Reading a minibinder's mutations against a bacterial AAA+ ATPase domain

The target is an AAA+ ATPase domain-containing protein from Bacteria, and the sequence used here may be only one domain of it. Proteins of this family typically use ATP to drive mechanical work on other molecules. The binder is a 94-residue helical minibinder. The structures and binding outcomes below, however plausible, are all computed predictions, not measurements.

Target sequence: MATRLAKERAMPSIDQIARQYRSLCLTAIAEHLPTLLGQAETHESSYLQFAESLVEHEQRQRNAKRIEQNRKRAGFPLLKSLEEFDYRFQTTISKREVNSLLDFGFIDNRDNVVFIGPPGVGKTHLAIGIGLKAIDAGYKVSFNTALGLMEVLELAELKGELKKKINQLLKFDVLIIDELGYLPMNKQGMHNLFQLINALYEYRSVILTTNKEFTNWGEFFIDDNVAVPIVDRIIHHSHIFMLGGESYRLKSKLNQAS

Starting binder sequence: SRRRRRARALRLFILILLINLFSLLTEAKAAVKKDGGDELAKEIIEIIEEGLKEFEEELKKLSDDEDEEVLEEAAEVLMKTLEKVEKKKKKKKR

The two are predicted to dock like this:
């Protein structure tokens, strides 16, 4: 044993060194070692530059794996990038407005984002696209339909595990709650939702999508002069985006057919 | 502050409850338009409209955007309204 190990150190092979990196859990270096050596020789890298290249390679690979894991955990129903969003069909929200969200200041400030508009205008696409960009930037995102989230909370409450489930959701930096509308829930369900919202208010952001426009809410109140100030008081400190126009899904389908 | 943060949570919760109620009200009004004899839909409309009136009265008491007691009472009005609607729907199905 001792003689064999001393011999290997005196005359190491690339394979032996790669195995040693693997034993230290530096698998990205181990897998790419011949390439990293070849690049160092080609560029005549200093020893310090080569050492830096090893660390940078391992860090990039670990970051890529973390991003991939976070994408899987997000639970997106479809992977729709912002690059696929066609702003020419959607005239009520600009690329500049969406890009202003991509500095992720709203996540750092624990602000909420609300996308409102009729079905098929791209609300879910924007929420998913922003969520994917947030994951690339190092944030943890969870995608939930409004109905699915309520079902998960109800099941957790029935098992006596509501607080545990809420704490699991708090590990995400952003919760997407998609397709908010009518949610048939009893008194306990409403309290479960409030417990979640109350836990989120300091630490996490919510991206909410709904097809119920605030501008039409005046028709449900007796006095429009009361309704507008009330809605404004409720939505204060949210980033609210109204999407309108023709159905984005229909236009996208027609373009694909041509 | 903690009071400001709880008021933010209550406002988001109220927003979600209002979206739920407006979805119900829109659906019920459409049902009455399609079938003027739909008594369940008419009762749901009455419950929601009365609840929204009470909610408006509670929010008129809001002098400070961070008054969590007023926001809590307003949220309770909406929750009771939704509960009345759900109870009415259950009786019809039985």
């Amino acid at each position: 044993m001792a003689t064999r190990l001393a011999k290997e150190r005196a005359m190491p092979s690339i394979d032996q060194i790669a195995r040693q990196y693997r034993s230290l859990c530096l698998t990205a270096i181990a897998e790419h070692l011949p390439t990293l050596l070849g690049q160092a020789e080609t560029h005549e890298s200093s020893y310090l530059q080569f050492a830096e290249s090893l660390v940078e390679h391992e860090q990039r690979q670990r970051n890529a794996k973390r991003i991939e894991q976070n994408r899987k955990r997000a639970g997106f129903p479809l992977l729709k990038s912002l690059e696929e969003f066609d702003y020419r069909f959607q005239t009520t929200i600009s690329k500049r407005e969406v890009n202003s969200l991509l500095d992720f200041g709203f996540i750092d400030n624990r602000d909420n984002v609300v996308f409102i508009g009729p079905p098929g205008v791209g609300k879910t696409h924007l929420a998913i696209g922003i969520g994917l960009k947030a994951i690339d930037a190092g944030y943890k995102v969870s995608f939930n339909t409004a109905l699915g989230l309520m079902e998960v909370l109800e099941l957790a409450e029935l098992k006596g595990e509501l607080k545990k489930k809420i704490n699991q959701l708090l590990k995400f930096d952003v919760l997407i709650i998609d397709e908010l509308g009518y949610l048939p829930m009893n008194k306990q369900g409403m309290h479960n939702l409030f417990q979640l919202i109350n836990a989120l208010y300091e630490y996490r952001s919510v991206i909410l999508t709904t097809n119920k426009e605030f501008t039409n809410w005046g028709e449900f109140f007796i006095d429009d002069n009361v309704a507008v100030p009330i809605v404004d008081r409720i939505i204060h400190h949210s980033h609210i985006f109204m999407l309108g126009g023709e159905s984005y899904r229909l236009k996208s389908k027609l373009n694909q057919a041509s | 502050s903690r009071r400001r943060r709880r008021a933010r949570a209550l406002r988001l919760f109220i927003l979600i409850l209002l979206i739920n109620l407006f979805s119900l009200l829109t659906e019920a009004k459409a049902a009455v338009k399609k079938d003027g004899g739909d008594e369940l839909a008419k009762e749901i409309i009455e419950i929601i409209e009365e609840g929204l009136k009470e909610f408006e009265e509670e929010l008129k008491k809001l002098s400070d955007d961070e008054d969590e007691e007023v926001l809590e009472e307003a949220a309770e009005v909406l929750m009771k309204t939704l509960e009345k609607v759900e109870k009415k729907k259950k009786k019809k199905k039985r």

The site on the target is a mostly greasy groove. One wall is a helix carrying Met190, Leu193, Phe194 and Ile197, and the other is formed by Phe214, Trp217, Phe220 and Ile234. A loop from Leu180 to Asn186 closes one end, while Asp111, Tyr201 and Glu202 sit toward the other. Charged residues such as Lys187 and Arg233 dot the rim. The binder lays its long helix 1 along the groove, with helix 2 near Phe221 and Ile230 and helix 3 near Met190 and the 184–187 stretch.

Each trial was compared with the best sequence up to that point, called the parent sequence.

1. This trial carried three mutations: phenylalanine 13 to tyrosine, leucine 18 to phenylalanine and glutamate 83 to glutamine. In the parent, Phe13 sat against the target's Met190, Leu193 and Phe194, Leu18 touched Trp217, and Glu83 lay against Lys187. Predicted binding verdict for the three together: worsened. The parent sequence stayed. Tyr13 kept Leu193 and Phe194 and hydrogen-bonded to the backbone of Met190, Phe18 added Phe221, and Gln83 swapped Lys187 for Met190. One possible reason is that glutamine lacks the negative charge that suits a lysine, but the trial can't separate the three.

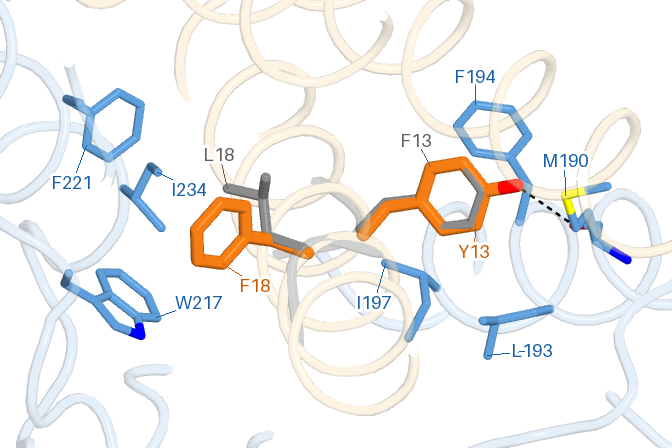
Phenylalanine 13 to tyrosine and leucine 18 to phenylalanine, near target residues Met190, Phe194 and Trp217; the old side chains are gray, the new ones orange and the target's residues blue. Throughout, dashed lines are the polar contacts of just the one model drawn; the text follows the consensus of the predictions, so the two can differ.

2. Here leucine 82 went to asparagine and glutamate 86 to tryptophan, both on helix 3. Leu82 had rested on the target's Met190, while Glu86 hydrogen-bonded to Tyr182 and touched Pro184. Leucine 82 to asparagine with glutamate 86 to tryptophan, modelled effect: favorable for binding. Both mutations were carried into the new parent sequence. Asn82 still met Met190, and Trp86 spread over Pro184, Met185 and Asn186. The binder's Glu83 also gained a side-chain hydrogen bond to the backbone of Lys187. The likely reason is the larger aromatic surface at 86, though the two changes came as a pair.

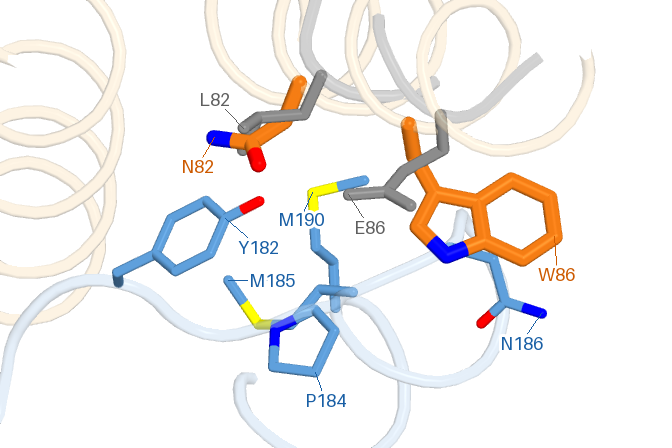
Glutamate 86 to tryptophan and leucine 82 to asparagine, beside target residues Pro184, Met185, Asn186 and Met190.

3. The mutations were leucine 62 to methionine, tryptophan 86 to glutamate and lysine 93 to serine. Leu62, in a loop, used its backbone to hydrogen-bond with the target's Arg233; Trp86 covered Pro184, Met185 and Asn186; Lys93 had no steady contact. The binder bearing all three was predicted to stick to the target less well than the parent sequence, which was kept. Met62 still touched Arg233 but without that hydrogen bond, Glu86 lost Asn186, and Ser93 touched nothing. The binder's Asp65 also lost its salt bridge with Arg233. A small acid covers less of the loop than an indole ring does, which may be part of the loss.

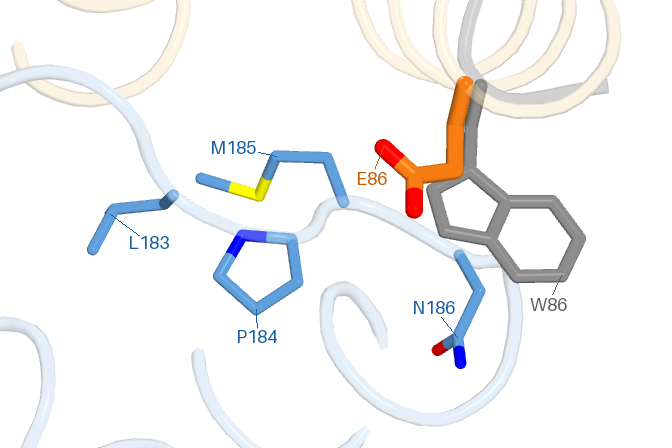
Tryptophan 86 to glutamate, facing target residues Pro184, Met185 and Asn186.

4. Two helix 1 mutations came next: arginine 8 to lysine and serine 23 to asparagine. Arg8 had packed on the target's Tyr201 and His237, and Ser23 on Lys212. Predicted binding verdict for the pair: steady. Neither was carried forward. Lys8 formed a salt bridge with Asp111, and Asn23 touched Tyr182 as well as Lys212, while Glu83 lost its contacts with Asn186 and the backbone of Lys187. Lysine preserves arginine's positive charge near an acidic residue, which probably helps explain the tolerance.

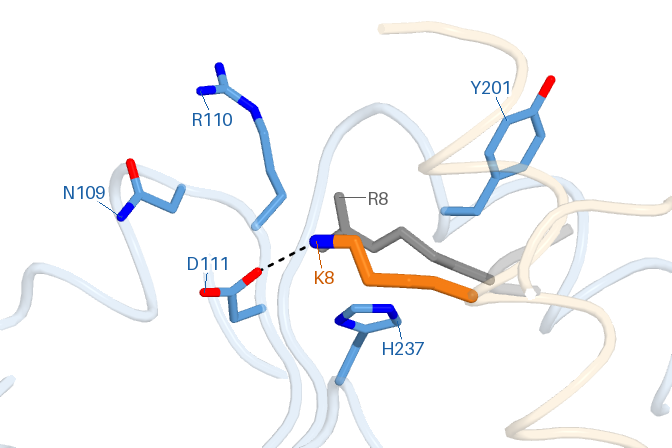
Arginine 8 to lysine, near target residues Asp111, Tyr201 and His237.

5. Arginine 8 to lysine returned, now joined by isoleucine 16 to tryptophan. Ile16 sat mid-helix against the target's Leu180 and Ile197; Arg8 was as before. Arginine 8 to lysine with isoleucine 16 to tryptophan, computed effect: unfavorable for binding. The parent sequence stayed. Trp16 reached Ile177, Leu180, Leu193 and Ile197, while Lys8 made only marginal contact with Asp111. Since the lysine had been tolerated in trial 4, suspicion falls on the tryptophan. It may simply be too big for a spot that isoleucine fills, despite its longer list of neighbors.

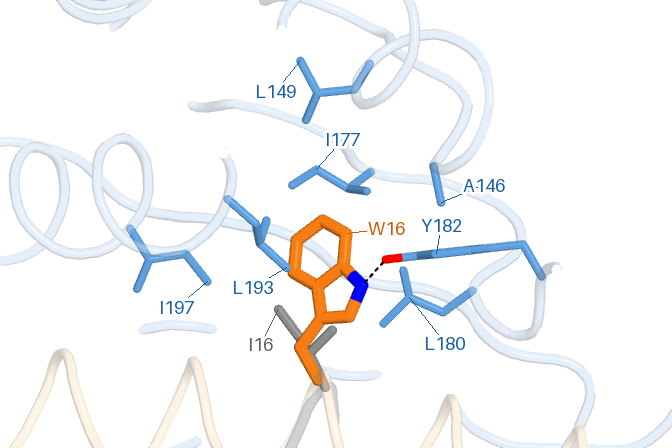
Isoleucine 16 to tryptophan, among target residues Ile177, Leu180, Leu193 and Ile197.

6. This trial paired arginine 11 to tyrosine with glutamate 83 to aspartate. Arg11's side chain hydrogen-bonded to the backbone of the target's Arg233 and packed on Ile234. Glu83 touched Asn186 and Lys187 and hydrogen-bonded to the latter's backbone. The binder bearing both was expected to stick to the target about as well as the parent sequence, which was left unchanged. Tyr11 lay on Arg233, Ile234 and His237, and Asp83 kept Lys187 and its hydrogen bond but lost Asn186. Aspartate retains the negative charge beside Lys187, a plausible reason that the shorter side chain was tolerated.

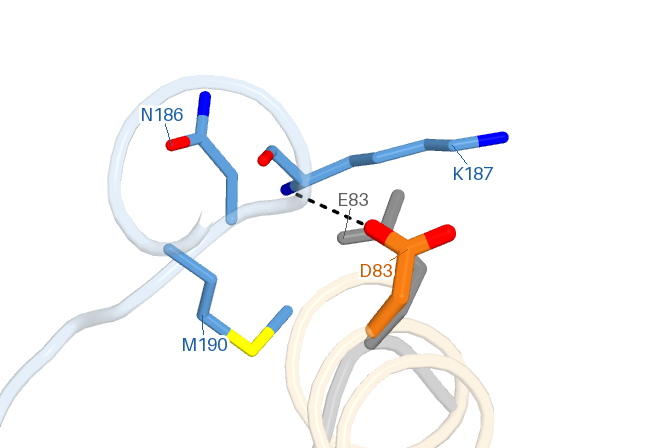
Glutamate 83 to aspartate, next to target residues Asn186, Lys187 and Met190.

7. The mutations were leucine 12 to arginine and leucine 24 to methionine. Leu12 was surrounded by the target's Asn112, Ile197, Tyr201 and Val206, and Leu24 touched Tyr182. Predicted binding verdict for the two in the binder: worsened. Neither was kept. Arg12 hydrogen-bonded to Asn112 and to the backbone of Arg110 and Arg204, and still packed on Asn112, Ile197 and Val206; Met24 stayed on Tyr182. The new hydrogen bonds evidently didn't rescue the prediction. A likely cost is placing a charged side chain among greasy neighbors.

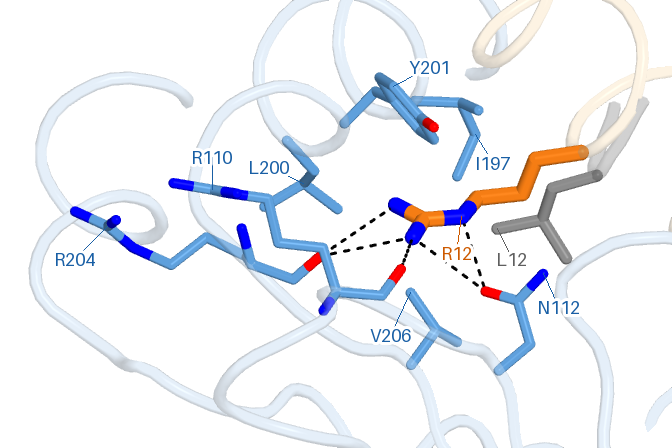
Leucine 12 to arginine, surrounded by target residues Asn112, Ile197, Arg204 and Val206.

8. Aspartate 64 to phenylalanine was combined with asparagine 82 to serine. Asp64 sat in a loop with only a fleeting contact to the target's Arg233, and Asn82 packed on Met190. Aspartate 64 to phenylalanine with asparagine 82 to serine, modelled effect: neutral for binding. The parent sequence stayed. Phe64 found no steady partner and Ser82 remained on Met190, though Glu83 again lost Asn186 and the backbone of Lys187. Serine is small and polar like asparagine, which fits the even result.

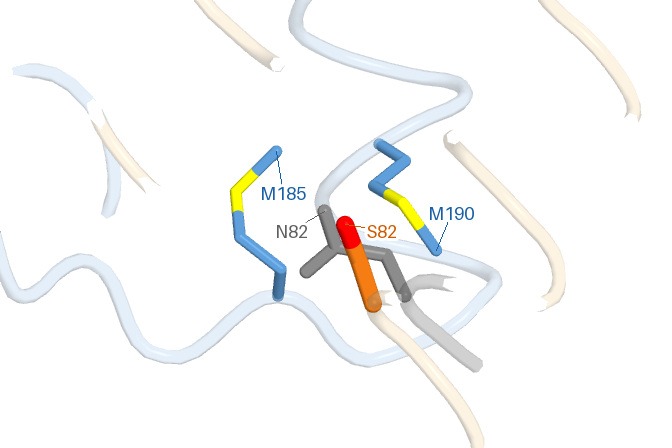
Asparagine 82 to serine, near target residues Met185 and Met190.

9. Three mutations arrived together: phenylalanine 22 to isoleucine, leucine 62 to proline and lysine 80 to aspartate. Phe22 packed on the target's Trp217, Phe220 and Phe221, Leu62 made its backbone hydrogen bond with Arg233, and Lys80 touched nothing steadily. The binder bearing this trio was predicted to stick to the target better than the parent sequence, so all three were carried forward. Ile22 sat on Phe214, Trp217 and Phe220, while Pro62 and Asp80 had no steady contact. The backbone of Leu59 now hydrogen-bonded with Arg233, but Asp65 lost its salt bridge there. These contacts are a mix of gains and losses and don't explain the improvement.

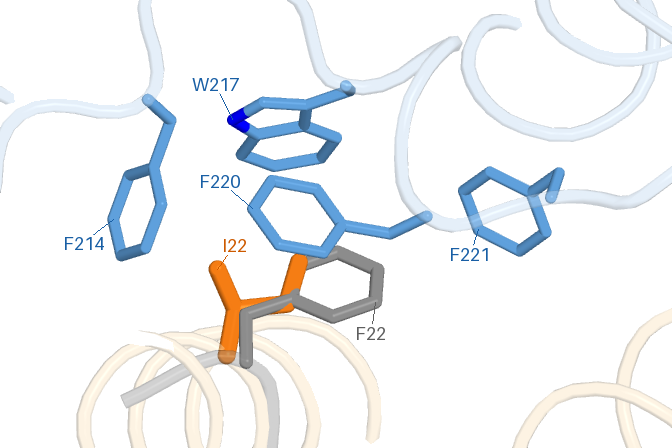
Phenylalanine 22 to isoleucine, against target residues Phe214, Trp217, Phe220 and Phe221.

10. The mutations were arginine 11 to tryptophan, phenylalanine 13 to arginine and leucine 18 to phenylalanine. Arg11 held the backbone of the target's Arg233 and packed on Ile234; Phe13 was lodged among Met190, Leu193, Phe194 and Ile197; Leu18 lay on Trp217 and Phe221. Predicted binding verdict for the three: worsened, by a wide margin. The parent sequence stayed. Trp11 covered Arg233, Ile234 and His237, and Phe18 met Trp217 and Ile234, but Arg13 kept only Phe194. New salt bridges from the binder's Arg2 to Glu202 and Arg8 to Asp111 didn't compensate. A charged side chain suits the greasy surroundings of position 13 poorly, which is the likeliest problem.

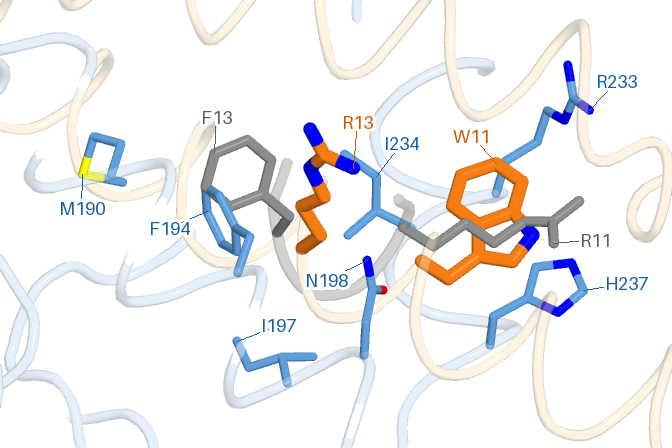
Phenylalanine 13 to arginine and arginine 11 to tryptophan, near target residues Met190, Phe194, Arg233 and Ile234.

11. Phenylalanine 13 to arginine appeared again, this time with isoleucine 19 to leucine. Phe13's surroundings were unchanged, and Ile19 packed on the target's Leu180, Thr210 and Phe214. Phenylalanine 13 to arginine with isoleucine 19 to leucine, computed effect: strongly unfavorable for binding. Neither was kept. Arg13 touched Phe194 and hydrogen-bonded to Asn198, while Leu19 gave up Leu180 for Lys212. The arginine is what this trial shared with trial 10, so the same mismatch of charge and greasy surface is the natural suspect; the part played by Leu19 remains open.

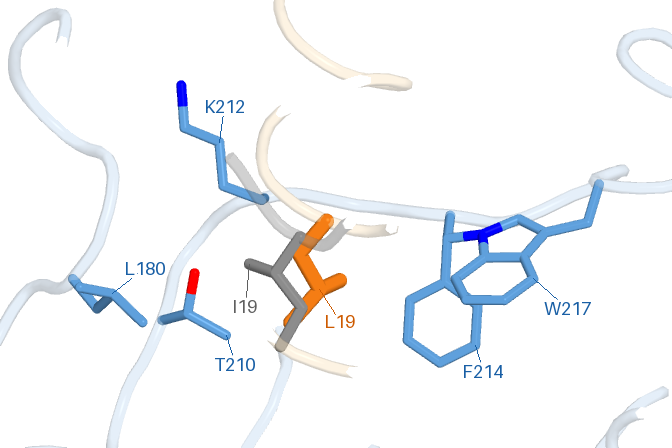
Isoleucine 19 to leucine, beside target residues Leu180, Thr210, Lys212 and Phe214.

12. Here arginine 11 to tyrosine was paired with isoleucine 22 to lysine. Arg11 kept its earlier contacts with Arg233 and Ile234, and Ile22 sat on the target's Phe214, Trp217 and Phe220. The binder bearing both was predicted to stick to the target less well than the parent sequence, which remained in place. Tyr11 again packed on Arg233, Ile234 and His237; Lys22 kept Trp217 and Phe220 but lost Phe214. Tyrosine 11 had been tolerated in trial 6, so lysine 22 looks the likelier culprit, as a charge set against aromatic rings in place of a greasy side chain.

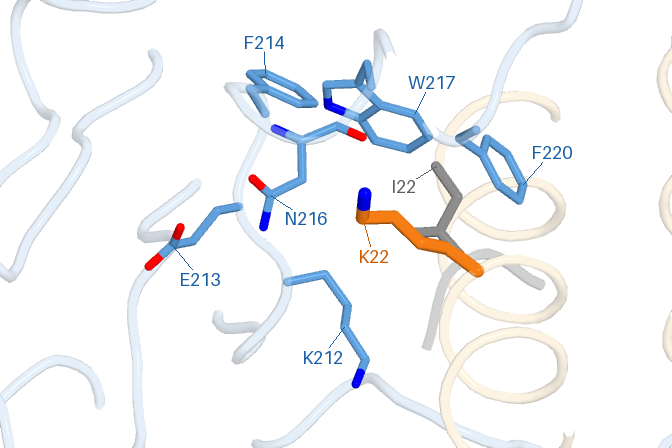
Isoleucine 22 to lysine, near target residues Phe214, Trp217 and Phe220.

13. Phenylalanine 13 to tyrosine came back, together with asparagine 20 to aspartate. Phe13 still filled its greasy spot, while Asn20's side chain hydrogen-bonded to the backbone of the target's Tyr182 and Leu183 and packed on Leu183 and Met185. Predicted binding verdict for the pair: worsened. The parent sequence stayed. Tyr13 kept Leu193, Phe194 and Ile197 and hydrogen-bonded to the backbone of Met190. Asp20 held only the backbone of Leu183 and lost Met185. Weaker anchoring at 20 may have contributed, but tyrosine 13 was also present in trial 1's loss, so the blame can't be divided.

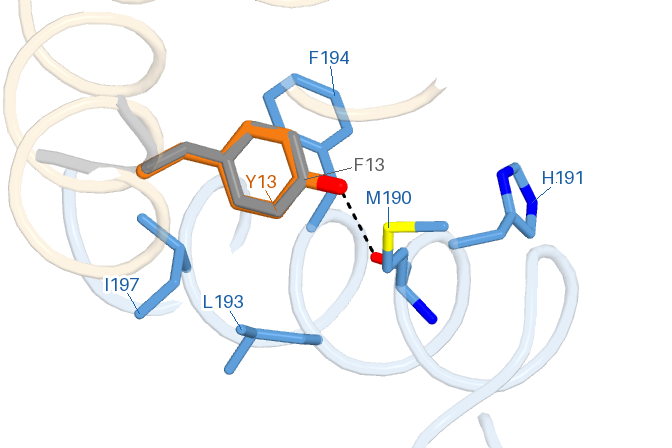
Phenylalanine 13 to tyrosine, among target residues Met190, Leu193, Phe194 and Ile197.

14. The mutations were glutamate 27 to arginine, near the end of helix 1, and tryptophan 86 to tyrosine. Glu27 packed on the target's Tyr182, and Trp86 on Pro184, Met185 and Asn186. Glutamate 27 to arginine with tryptophan 86 to tyrosine, modelled effect: favorable for binding. Both were carried forward. Arg27 stayed on Tyr182 and Tyr86 kept all three of its neighbors. Nearby, Asn20 gained Tyr182, Ser23 exchanged Lys212 for Gly181, and Thr26 reached Glu213. Tyrosine preserves an aromatic ring at 86, but the direct contacts barely changed and don't account for the gain.

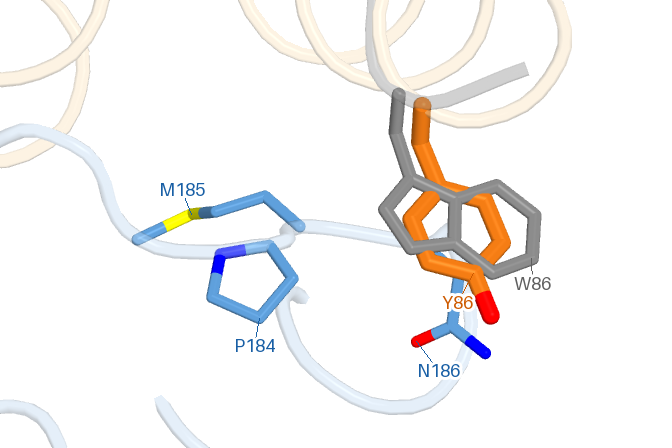
Tryptophan 86 to tyrosine, over target residues Pro184, Met185 and Asn186.

15. This trial carried serine 1 to asparagine, leucine 10 to glutamate and asparagine 20 to tryptophan. Ser1 had no steady contact, Leu10 packed on the target's Phe194, and Asn20 held the backbone of Tyr182 and Leu183. The binder bearing all three was predicted to stick to the target far worse than the parent sequence, which was kept. The model didn't settle on a reliable placement for this variant, so there are no new contacts to interpret. Losing asparagine's hydrogen bonds and putting an acid against Phe194 are both plausible causes, and nothing here separates them.

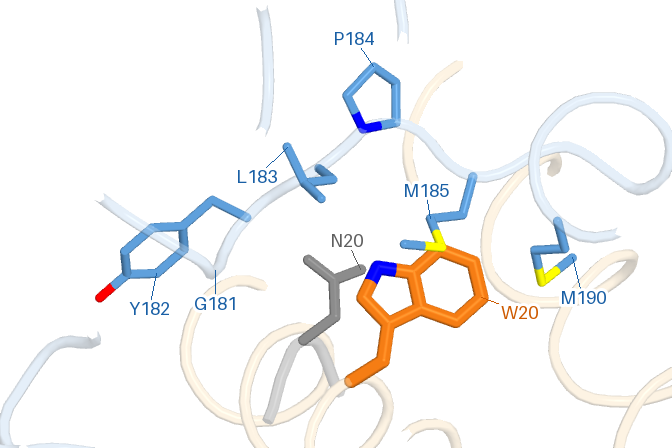
Asparagine 20 to tryptophan, with the variant laid onto the earlier design's pose, near target residues Tyr182, Leu183 and Met185.

16. Leucine 17 to asparagine was combined with methionine 79 to phenylalanine. Leu17 packed on the target's Met185 and Met190, and Met79 on Met190 and His191. Predicted binding verdict for the pair: worsened, and heavily. Neither was kept. Asn17 made only glancing contact with the two methionines, and Phe79 shifted to Lys187 and Met190. The binder's Asp80 lost a salt bridge with Lys187, and Arg6 lost Phe194. A polar side chain facing two methionines is a likely part of the trouble, though phenylalanine 79 can't be cleared.

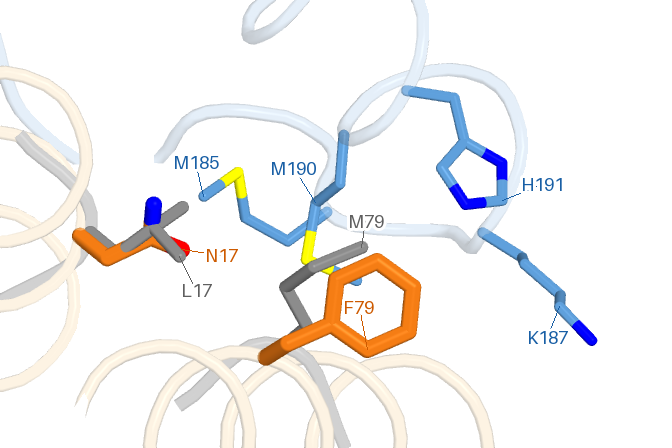
Methionine 79 to phenylalanine and leucine 17 to asparagine, near target residues Met185, Lys187, Met190 and His191.

The best sequence overall was the one from trial 14, predicted to bind far better than the starting design. It carries isoleucine 22, arginine 27, proline 62, aspartate 80, asparagine 82 and tyrosine 86.

Final binder sequence: SRRRRRARALRLFILILLINLISLLTRAKAAVKKDGGDELAKEIIEIIEEGLKEFEEELKKPSDDEDEEVLEEAAEVLMDTNEKVYKKKKKKKR

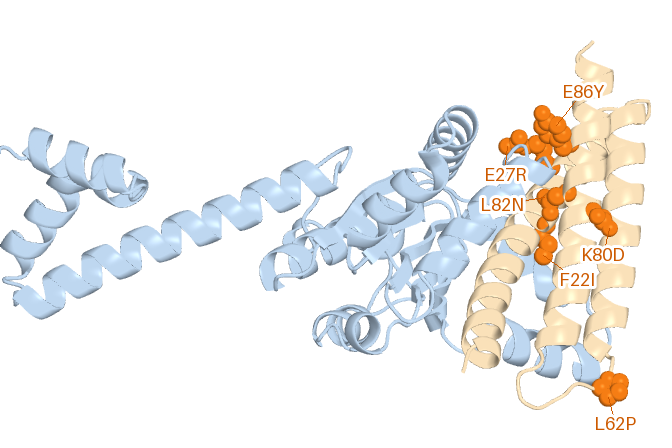
The whole final complex, with the target in pale blue, the binder in pale orange and the side chains that differ from the start shown as orange spheres.

What does this target want from a binder? The predictions favor a greasy face on helix 1. Phe13 is the clearest case: arginine there accompanied two large losses, and tyrosine two plain ones, always with other mutations present. Leu12, Ile16, Leu17 and Ile22 also look best left hydrophobic, and position 16 probably dislikes tryptophan's bulk. Asn20 seems valuable for its grip on the backbone of the target's 182–183 loop.

On helix 3, the predictions favor an aromatic side chain at 86, over Pro184, Met185 and Asn186. An acid at 83 suits Lys187, with aspartate tolerated, and a small polar residue works at 82. Position 8 accepts either arginine or lysine near Asp111, and position 11 appears to accept arginine or tyrosine.

The main things to avoid are charged or polar side chains in the greasy groove, even when they bring new hydrogen bonds, and the assumption that more contacts mean better binding. The benefits of proline 62, aspartate 80 and arginine 27 remain tied to the mutations that came with them, so testing each alone would be a sensible next step.